The binder covered a patch of strands and adjoining loops, largely nonpolar but with charged side chains among them, on a T9SS type A sorting domain-containing protein from a candidate division KSB1 bacterium. Every structure and binding verdict here was computed, and none was measured.

Target sequence: MELQVKVTSNGQIVYDTHYVEEGFNKASAPVAEESSSLPEVFSLSQNYPNPFNRSAQSSQQNLATSIRFGLPEATQVQLVIFDLMGREVQRLADQPMTAGYHEMTWDGKDQAGRLAPAGVYFYQIIAGDFREWKKLAVVR

Starting minibinder, 65 residues: QSFSEALERAEDKAQLAILRAELAAIKREFAENPIADEGPYSAEFRRMVIEGLEELIEYYERRLA

Co-folded model of the target and the binder:
Amino acid sequence: MELQVKVTSNGQIVYDTHYVEEGFNKASAPVAEESSSLPEVFSLSQNYPNPFNRSAQSSQQNLATSIRFGLPEATQVQLVIFDLMGREVQRLADQPMTAGYHEMTWDGKDQAGRLAPAGVYFYQIIAGDFREWKKLAVVR
Amino acid sequence: QSFSEALERAEDKAQLAILRAELAAIKREFAENPIADEGPYSAEFRRMVIEGLEELIEYYERRLA
């Protein structure tokens, strides 16, 4: 049995494959009450994995790092990776997005397709009036 | 110490040297270029850059310890 976490545009978990105790999901209805509620606030999560390990020598090399965010309402979203000088490295989103929980990934490449060097980076979300940023580390 | 371990250690030393040079350079740049608009975001950004570099330097220092 695989454990999965699913994210939907309505903040509703699409499916809980985690546990079926009597052959049903007992909260069977992730009846829309809790699951149908949208995120209550705008949010930006810490990327995972962090540090983002791009080492060719590591058996644990990460191919991508995930950035998750929540939108309580449909919003135009910009999600951008910057270097420590404030220069844009990659733009992960620049589009309207529906209310719900979202996930974007970064493969560690700049807009020219080159691998970003090891170092400190920042990602910023702009979603309406909500602005938040966090730092991420690339290691090799 | 195996060849693979020696290579990884050499790469870590190289990364550490690069990060230390970057920290020194960015500190120098911040000292030479005061924040033109003394907004909280500008000061906070500079603080986060320094903090991020220091944390990453510590990561490599631990690996080499």

The binder's second helix made most of the contacts. Its Phe45, Met48 and Val49 gathered around target Phe122, while its Glu51 and Glu55 formed salt bridges with target Lys135. All edits were made to the binder, and each mutant was compared with its parent, the best design up to that point.

The sequence containing methionine in place of Gln15, leucine in place of Ile26, arginine in place of Met48 and lysine in place of Glu55 was predicted to bind more loosely. It could not be placed reliably on the target. Arg48 brought charge to a position that had rested against target Phe122 and Trp133, and Lys55 may have repelled target Lys135.

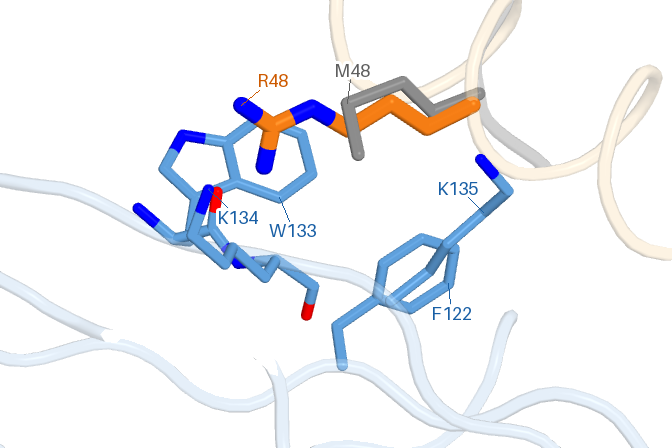
Arginine (orange) in place of Met48 (gray), overlaid on the parent's pose, with target Phe122, Trp133, Lys134 and Lys135 (blue). Dashes in these pictures mark polar contacts in a single prediction; the text follows the consensus of the predictions, so the two can differ.

Once tyrosine stood in place of Leu7 and aspartate in place of Glu51, predicted affinity was about unchanged. Position 7 made no lasting contact either way. The shorter aspartate only grazed target Lys135, suggesting that this salt bridge was dispensable here. The starting design remained the parent.

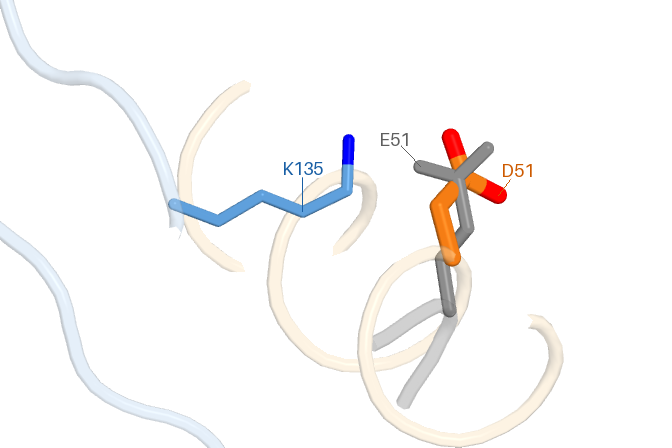
Aspartate in place of Glu51, with target Lys135.

Glutamine in place of Glu11, tyrosine in place of Glu51, glutamine in place of Leu56 and tryptophan in place of Tyr59 seemed to diminish computed affinity. No dependable pose emerged. Leu56 had lain against target Gly119 and Tyr59 against target Val139, so added polarity or bulk may have disturbed that packing.

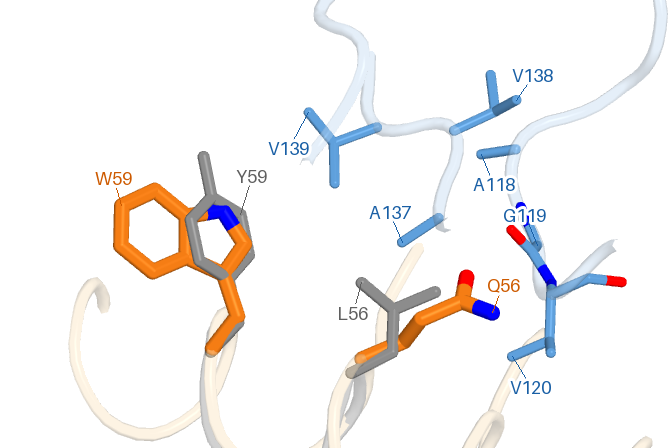
Glutamine in place of Leu56 and tryptophan in place of Tyr59, overlaid on the parent's pose, with target Gly119, Val120 and Val139.

The next mutant carried phenylalanine in place of Tyr41 and leucine in place of Met48. The predicted verdict was a greatly improved binder. Leu48 kept methionine's packing against target Phe122, Trp133 and Lys135, though not Lys134, while loop residue 41 went from brushing target Trp133 to brushing target Met85. The less flexible leucine may have suited the aromatic patch, but neither edit was tested alone. Both passed into the new parent.

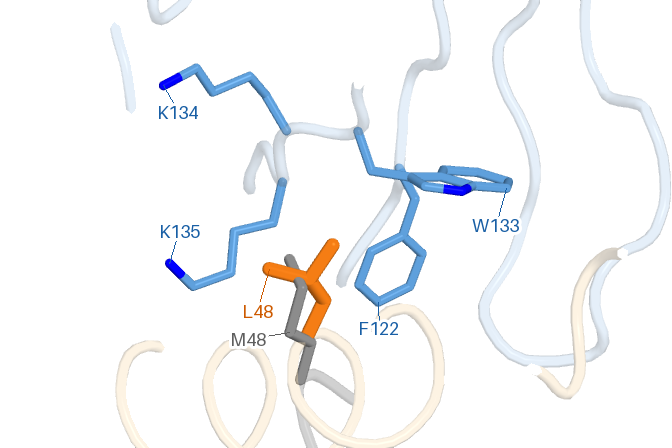
Leucine in place of Met48, with target Phe122, Trp133, Lys134 and Lys135.

I judged serine in place of Leu53 with phenylalanine in place of Leu56 a heavy loser for predicted binding. Both leucines had covered target Val120, with Leu56 also reaching target Gly119 and Ala137. The mutant's placement was uncertain, perhaps because serine offered too little nonpolar surface or phenylalanine too much bulk.

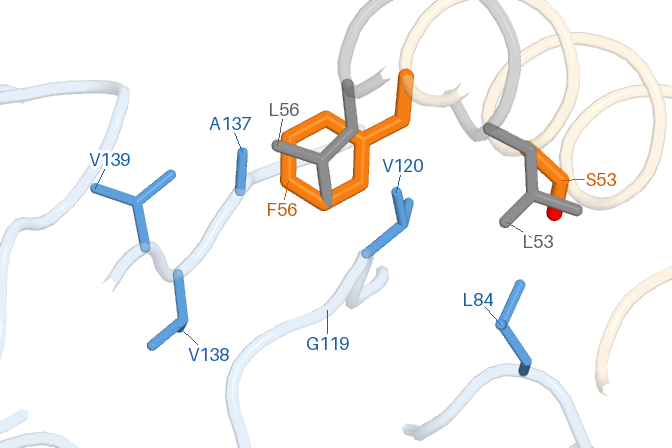
Serine in place of Leu53 and phenylalanine in place of Leu56, with target Leu84, Gly119, Val120 and Ala137.

The sequence containing histidine in place of Pro40, isoleucine in place of Leu48, glutamine in place of Glu51 and phenylalanine in place of Tyr60 was predicted to bind far more loosely. It had no trustworthy pose. Glutamine removed a charge that had paired with target Lys135, and isoleucine, which branches nearer the backbone than leucine, may have fitted target Phe122 and Trp133 poorly.

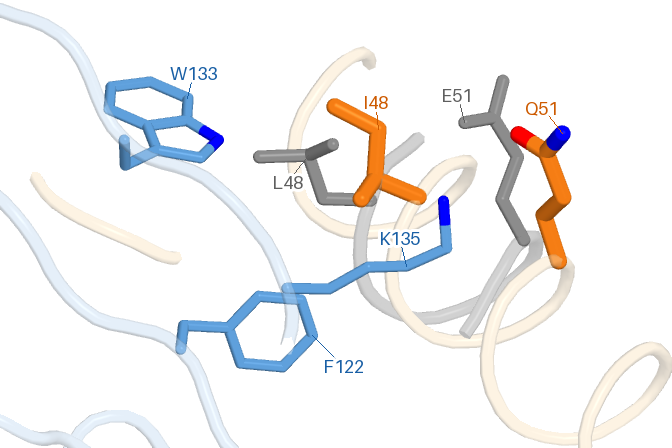
Isoleucine in place of Leu48 and glutamine in place of Glu51, with target Phe122, Trp133 and Lys135.

With arginine in place of Glu44 and alanine in place of Val49, computed affinity was much lower. Glu44 had only skimmed target Trp133, whereas Arg44 packed against it, hydrogen-bonded to its backbone and formed a salt bridge with target Glu132. Ala49 still met target Phe122. However, the binder shifted, gaining contacts with target Leu84 and Arg140 while losing others with target Gly86, Pro51 and Lys135. Attractive new contacts did not guarantee a better interface.

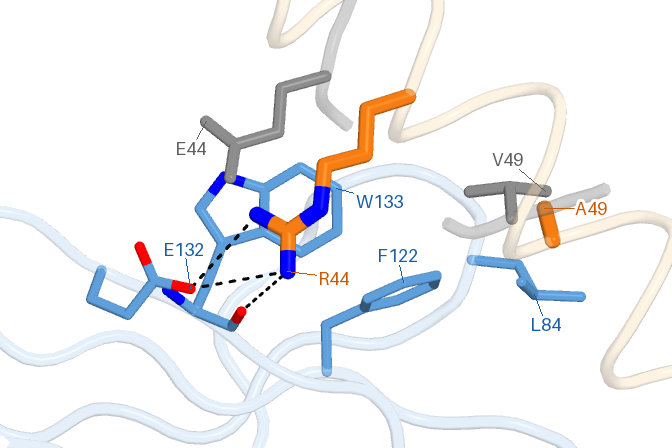
Arginine in place of Glu44 and alanine in place of Val49, with target Leu84, Phe122, Glu132 and Trp133.

Tyrosine in place of Glu22, methionine in place of Glu44, isoleucine in place of Gly52 and leucine in place of Tyr59 appeared to cut modelled affinity sharply. The pose was unresolved. Gly52 had sat close to target Val120 and Lys135, where isoleucine may have been too large, and Tyr59 had offered its ring to target Pro51 and Val139.

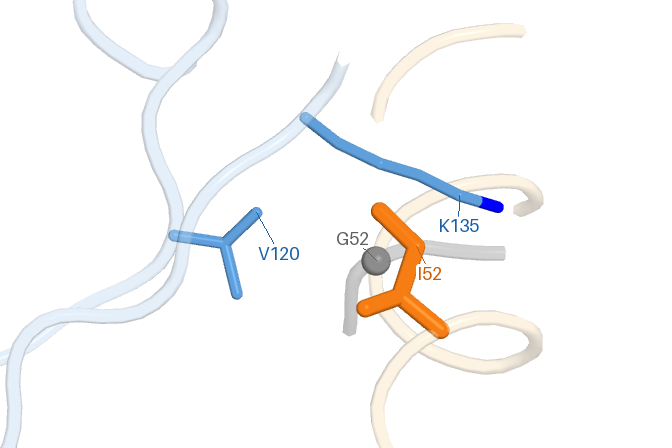
Isoleucine in place of Gly52, with target Val120 and Lys135.

Another mutant combined leucine in place of Gln15, tyrosine in place of Glu44, phenylalanine in place of Leu53 and phenylalanine in place of Tyr60. The computed verdict was a severely impaired binder. Of the replaced residues, only Leu53 had packed firmly, against target Val120. A ring might have crowded that spot, though no reliable pose showed it.

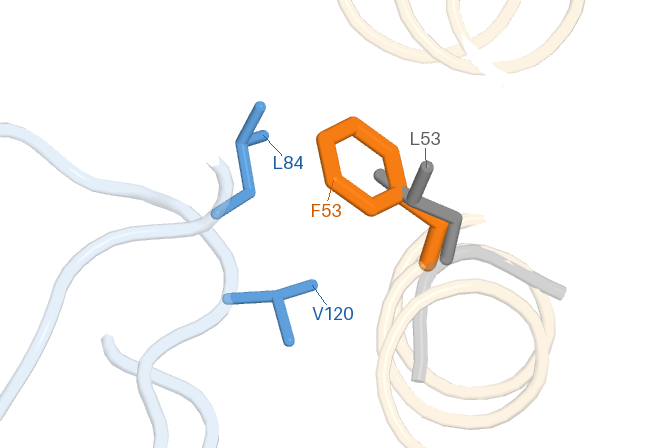
Phenylalanine in place of Leu53, overlaid on the parent's pose, with target Leu84 and Val120.

I called methionine in place of Gln15, isoleucine in place of Glu22, tryptophan in place of Phe45 and tyrosine in place of Leu48 a major loss for predicted binding. No convincing pose was found. Phe45 and Leu48 had shared target Phe122 and Trp133, and enlarging both may have overfilled that space.

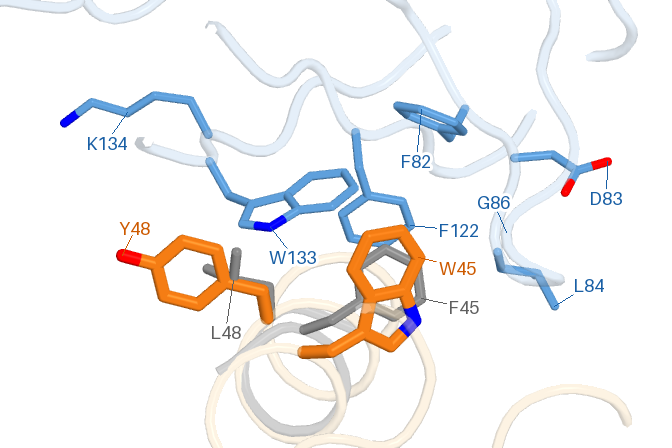
Tryptophan in place of Phe45 and tyrosine in place of Leu48, overlaid on the parent's pose, with target Leu84, Gly86, Phe122 and Trp133.

The sequence containing tyrosine in place of Gln15 and asparagine in place of Pro40 was modelled as binding more loosely. Where glutamine had hardly reached target Ala118, Tyr15 packed against it and hydrogen-bonded to the target backbone there and at Gly119. Binder Arg63 also gained a hydrogen bond to the backbone of target Arg140. Asn40, however, lost proline's contact with target Gly86, and that loss or a floppier loop may have outweighed the gains.

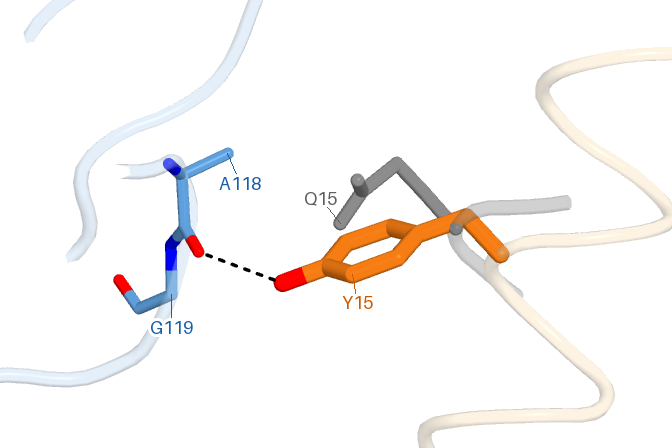
Tyrosine in place of Gln15, with target Ala118 and Gly119.

Once arginines stood in place of Phe45 and Leu48, leucine in place of Val49 and serine in place of Gly52, expected affinity was far lower. The binder had no clear placement. Phe45 had spanned target Leu84, Gly86, Phe122 and Trp133, so the arginines probably put charge where burying it was costly.

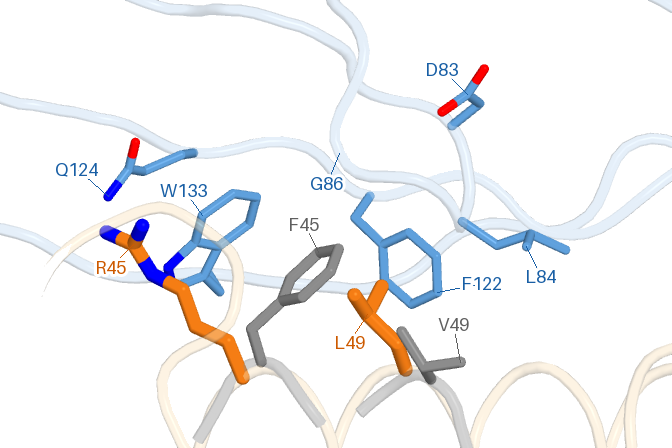
Arginine in place of Phe45 and leucine in place of Val49, overlaid on the parent's pose, with target Leu84, Gly86, Phe122 and Trp133.

Tyrosine in place of Glu22 and leucine in place of Tyr60 seemed to diminish predicted affinity greatly. Tyr22 packed against target Leu84, which glutamate had merely brushed, while Leu60 lost tyrosine's faint contact with target Val139 and Arg140. These small changes did not explain so large a drop.

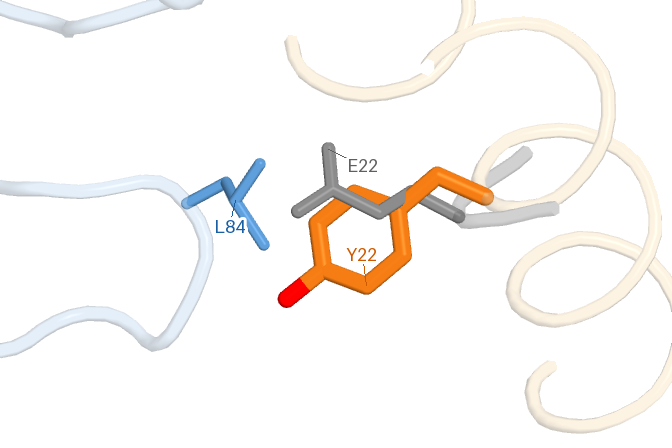
Tyrosine in place of Glu22, with target Leu84.

For the mutant with tyrosine in place of Phe45, valine in place of Leu48, histidine in place of Tyr59 and phenylalanine in place of Tyr60, the predicted verdict was a much poorer binder. Its pose was doubtful. An added hydroxyl at position 45 or a shorter side chain at 48 could have spoiled the fit against target Phe122 and Trp133.

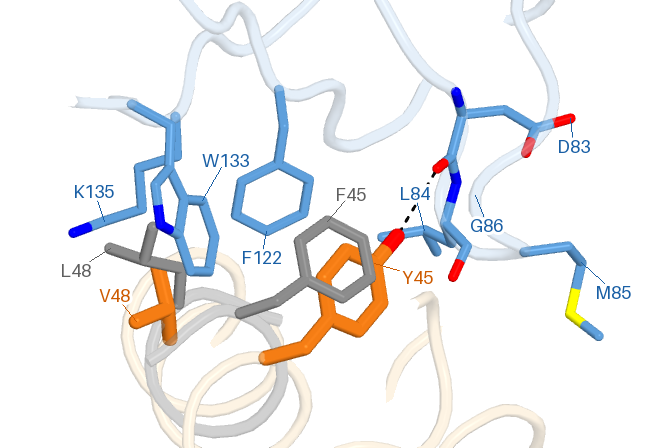
Tyrosine in place of Phe45 and valine in place of Leu48, with target Leu84, Phe122, Trp133 and Lys135.

I counted methionine in place of Glu22, valine in place of Glu44, methionine in place of Leu53 and leucine in place of Tyr60 a large setback for computed binding. Leu53 had rested on target Val120, while the others had made only glancing contacts. Without a credible pose, the cause stayed unclear.

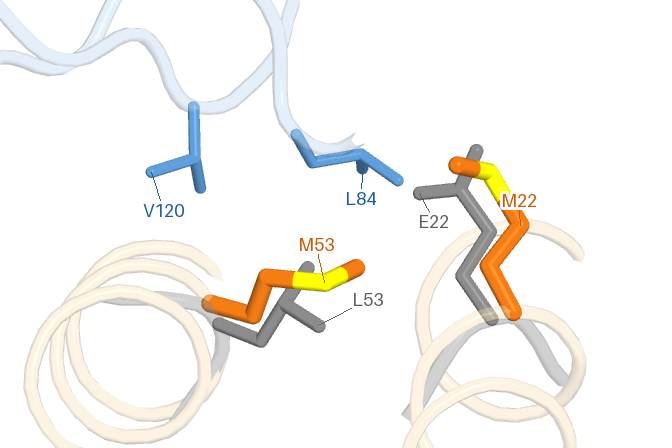
Methionines in place of Leu53 and Glu22, overlaid on the parent's pose, with target Leu84 and Val120.

The sequence containing glutamine in place of Glu51 and phenylalanine in place of Glu55 was predicted to bind much more loosely. Both acidic partners of target Lys135 were gone, and the pose became uncertain. Since Asp51 had been tolerated earlier, Glu55, or negative charge nearby, probably mattered more than the bridge from position 51.

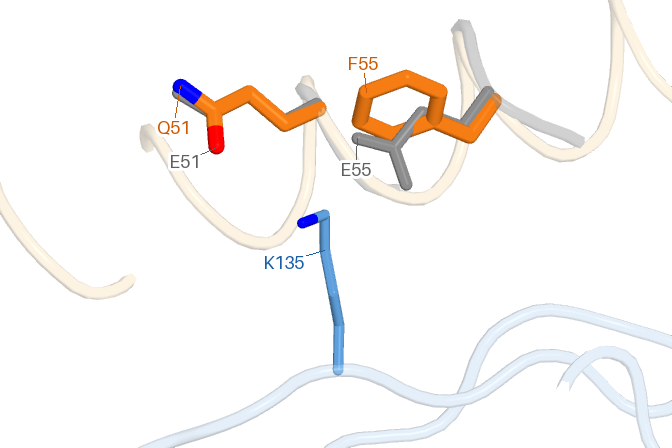
Glutamine in place of Glu51 and phenylalanine in place of Glu55, overlaid on the parent's pose, with target Lys135.

With tyrosine in place of Phe41, arginine in place of Val49, tyrosine in place of Leu56 and phenylalanine in place of Tyr59, modelled affinity fell steeply. No secure pose resulted. Plausible causes were charge where Val49 had met target Phe122, and bulk where Leu56 had met target Gly119, Val120 and Ala137.

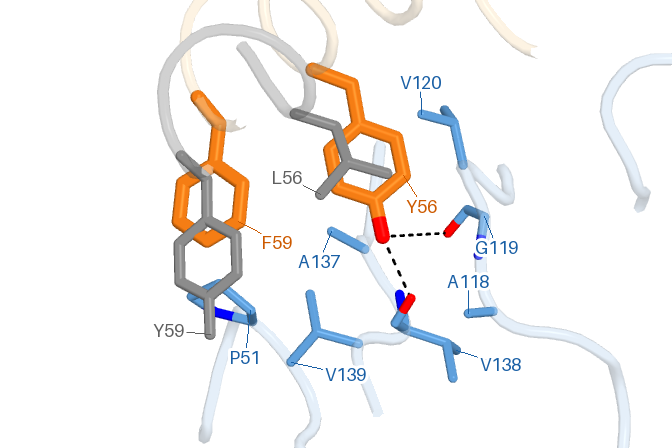
Tyrosine in place of Leu56 and phenylalanine in place of Tyr59, with target Pro51, Gly119, Val120, Ala137 and Val139.

Arginine in place of Ser4, alanine in place of Leu19, proline in place of Ala43 and alanine in place of Gly52 seemed to enhance predicted affinity. Glycine had scarcely met target Val120 and Lys135, but Ala52 packed against both and against target Phe122. Arg4 newly grazed target Gln57, while positions 19 and 43 still made no consistent contact. The methyl group of Ala52 plausibly filled a small gap and steadied the helix, although its effect was not isolated. All four edits were kept.

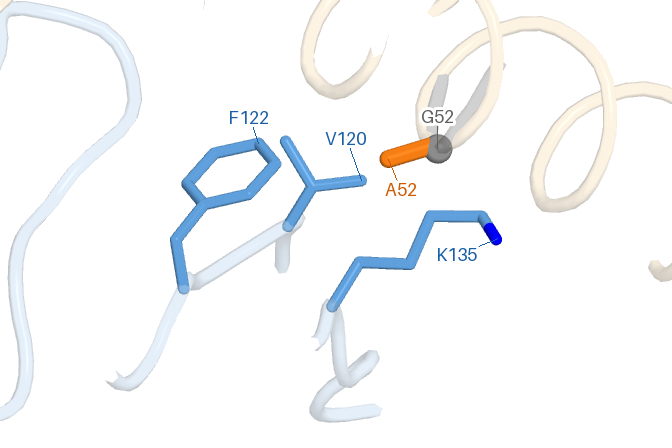
Alanine in place of Gly52, with target Val120, Phe122 and Lys135.

That mutant, which also inherited Phe41 and Leu48, was the best overall and was predicted to bind far better than the starting design.

Final sequence: QSFREALERAEDKAQLAIARAELAAIKREFAENPIADEGPFSPEFRRLVIEALEELIEYYERRLA

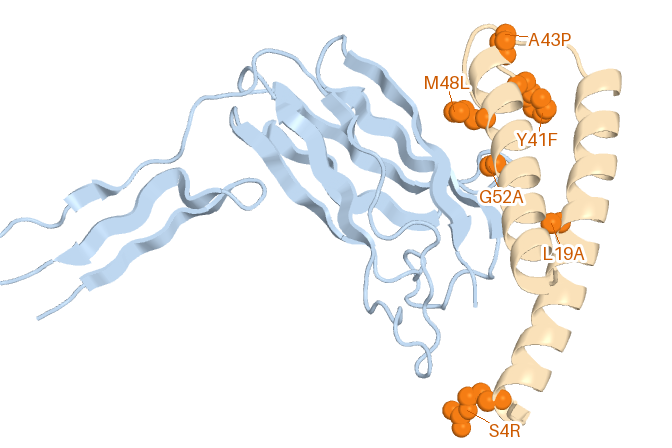
The final complex, with the target pale blue, the binder pale orange and side chains that differ from the start as orange spheres.

The predictions favored a closely fitted nonpolar face on the binder's second helix. Phe45 and Leu48 covered target Phe122 and Trp133, Val49 met target Leu84 and Phe122, and a small Ala52 joined Leu53 and Leu56 over target Val120. Binder Tyr59 laid its ring on target Pro51 and Val139. Acidic residues complemented the basic ones around this patch: in the final model, binder Glu55 bridged to target Lys135 with binder Glu51 alongside, and binder Glu11 and Asp12 paired with target Arg140.

Because edits always came in groups, the warnings applied to combinations. The predictions disfavored those that put charge at binder positions 45, 48 or 49, enlarged the ring at 45, introduced aromatic rings at 48, 53 or 56, placed a bulky residue at 52, removed the acid at 55, or replaced Pro40, Tyr59 or Tyr60.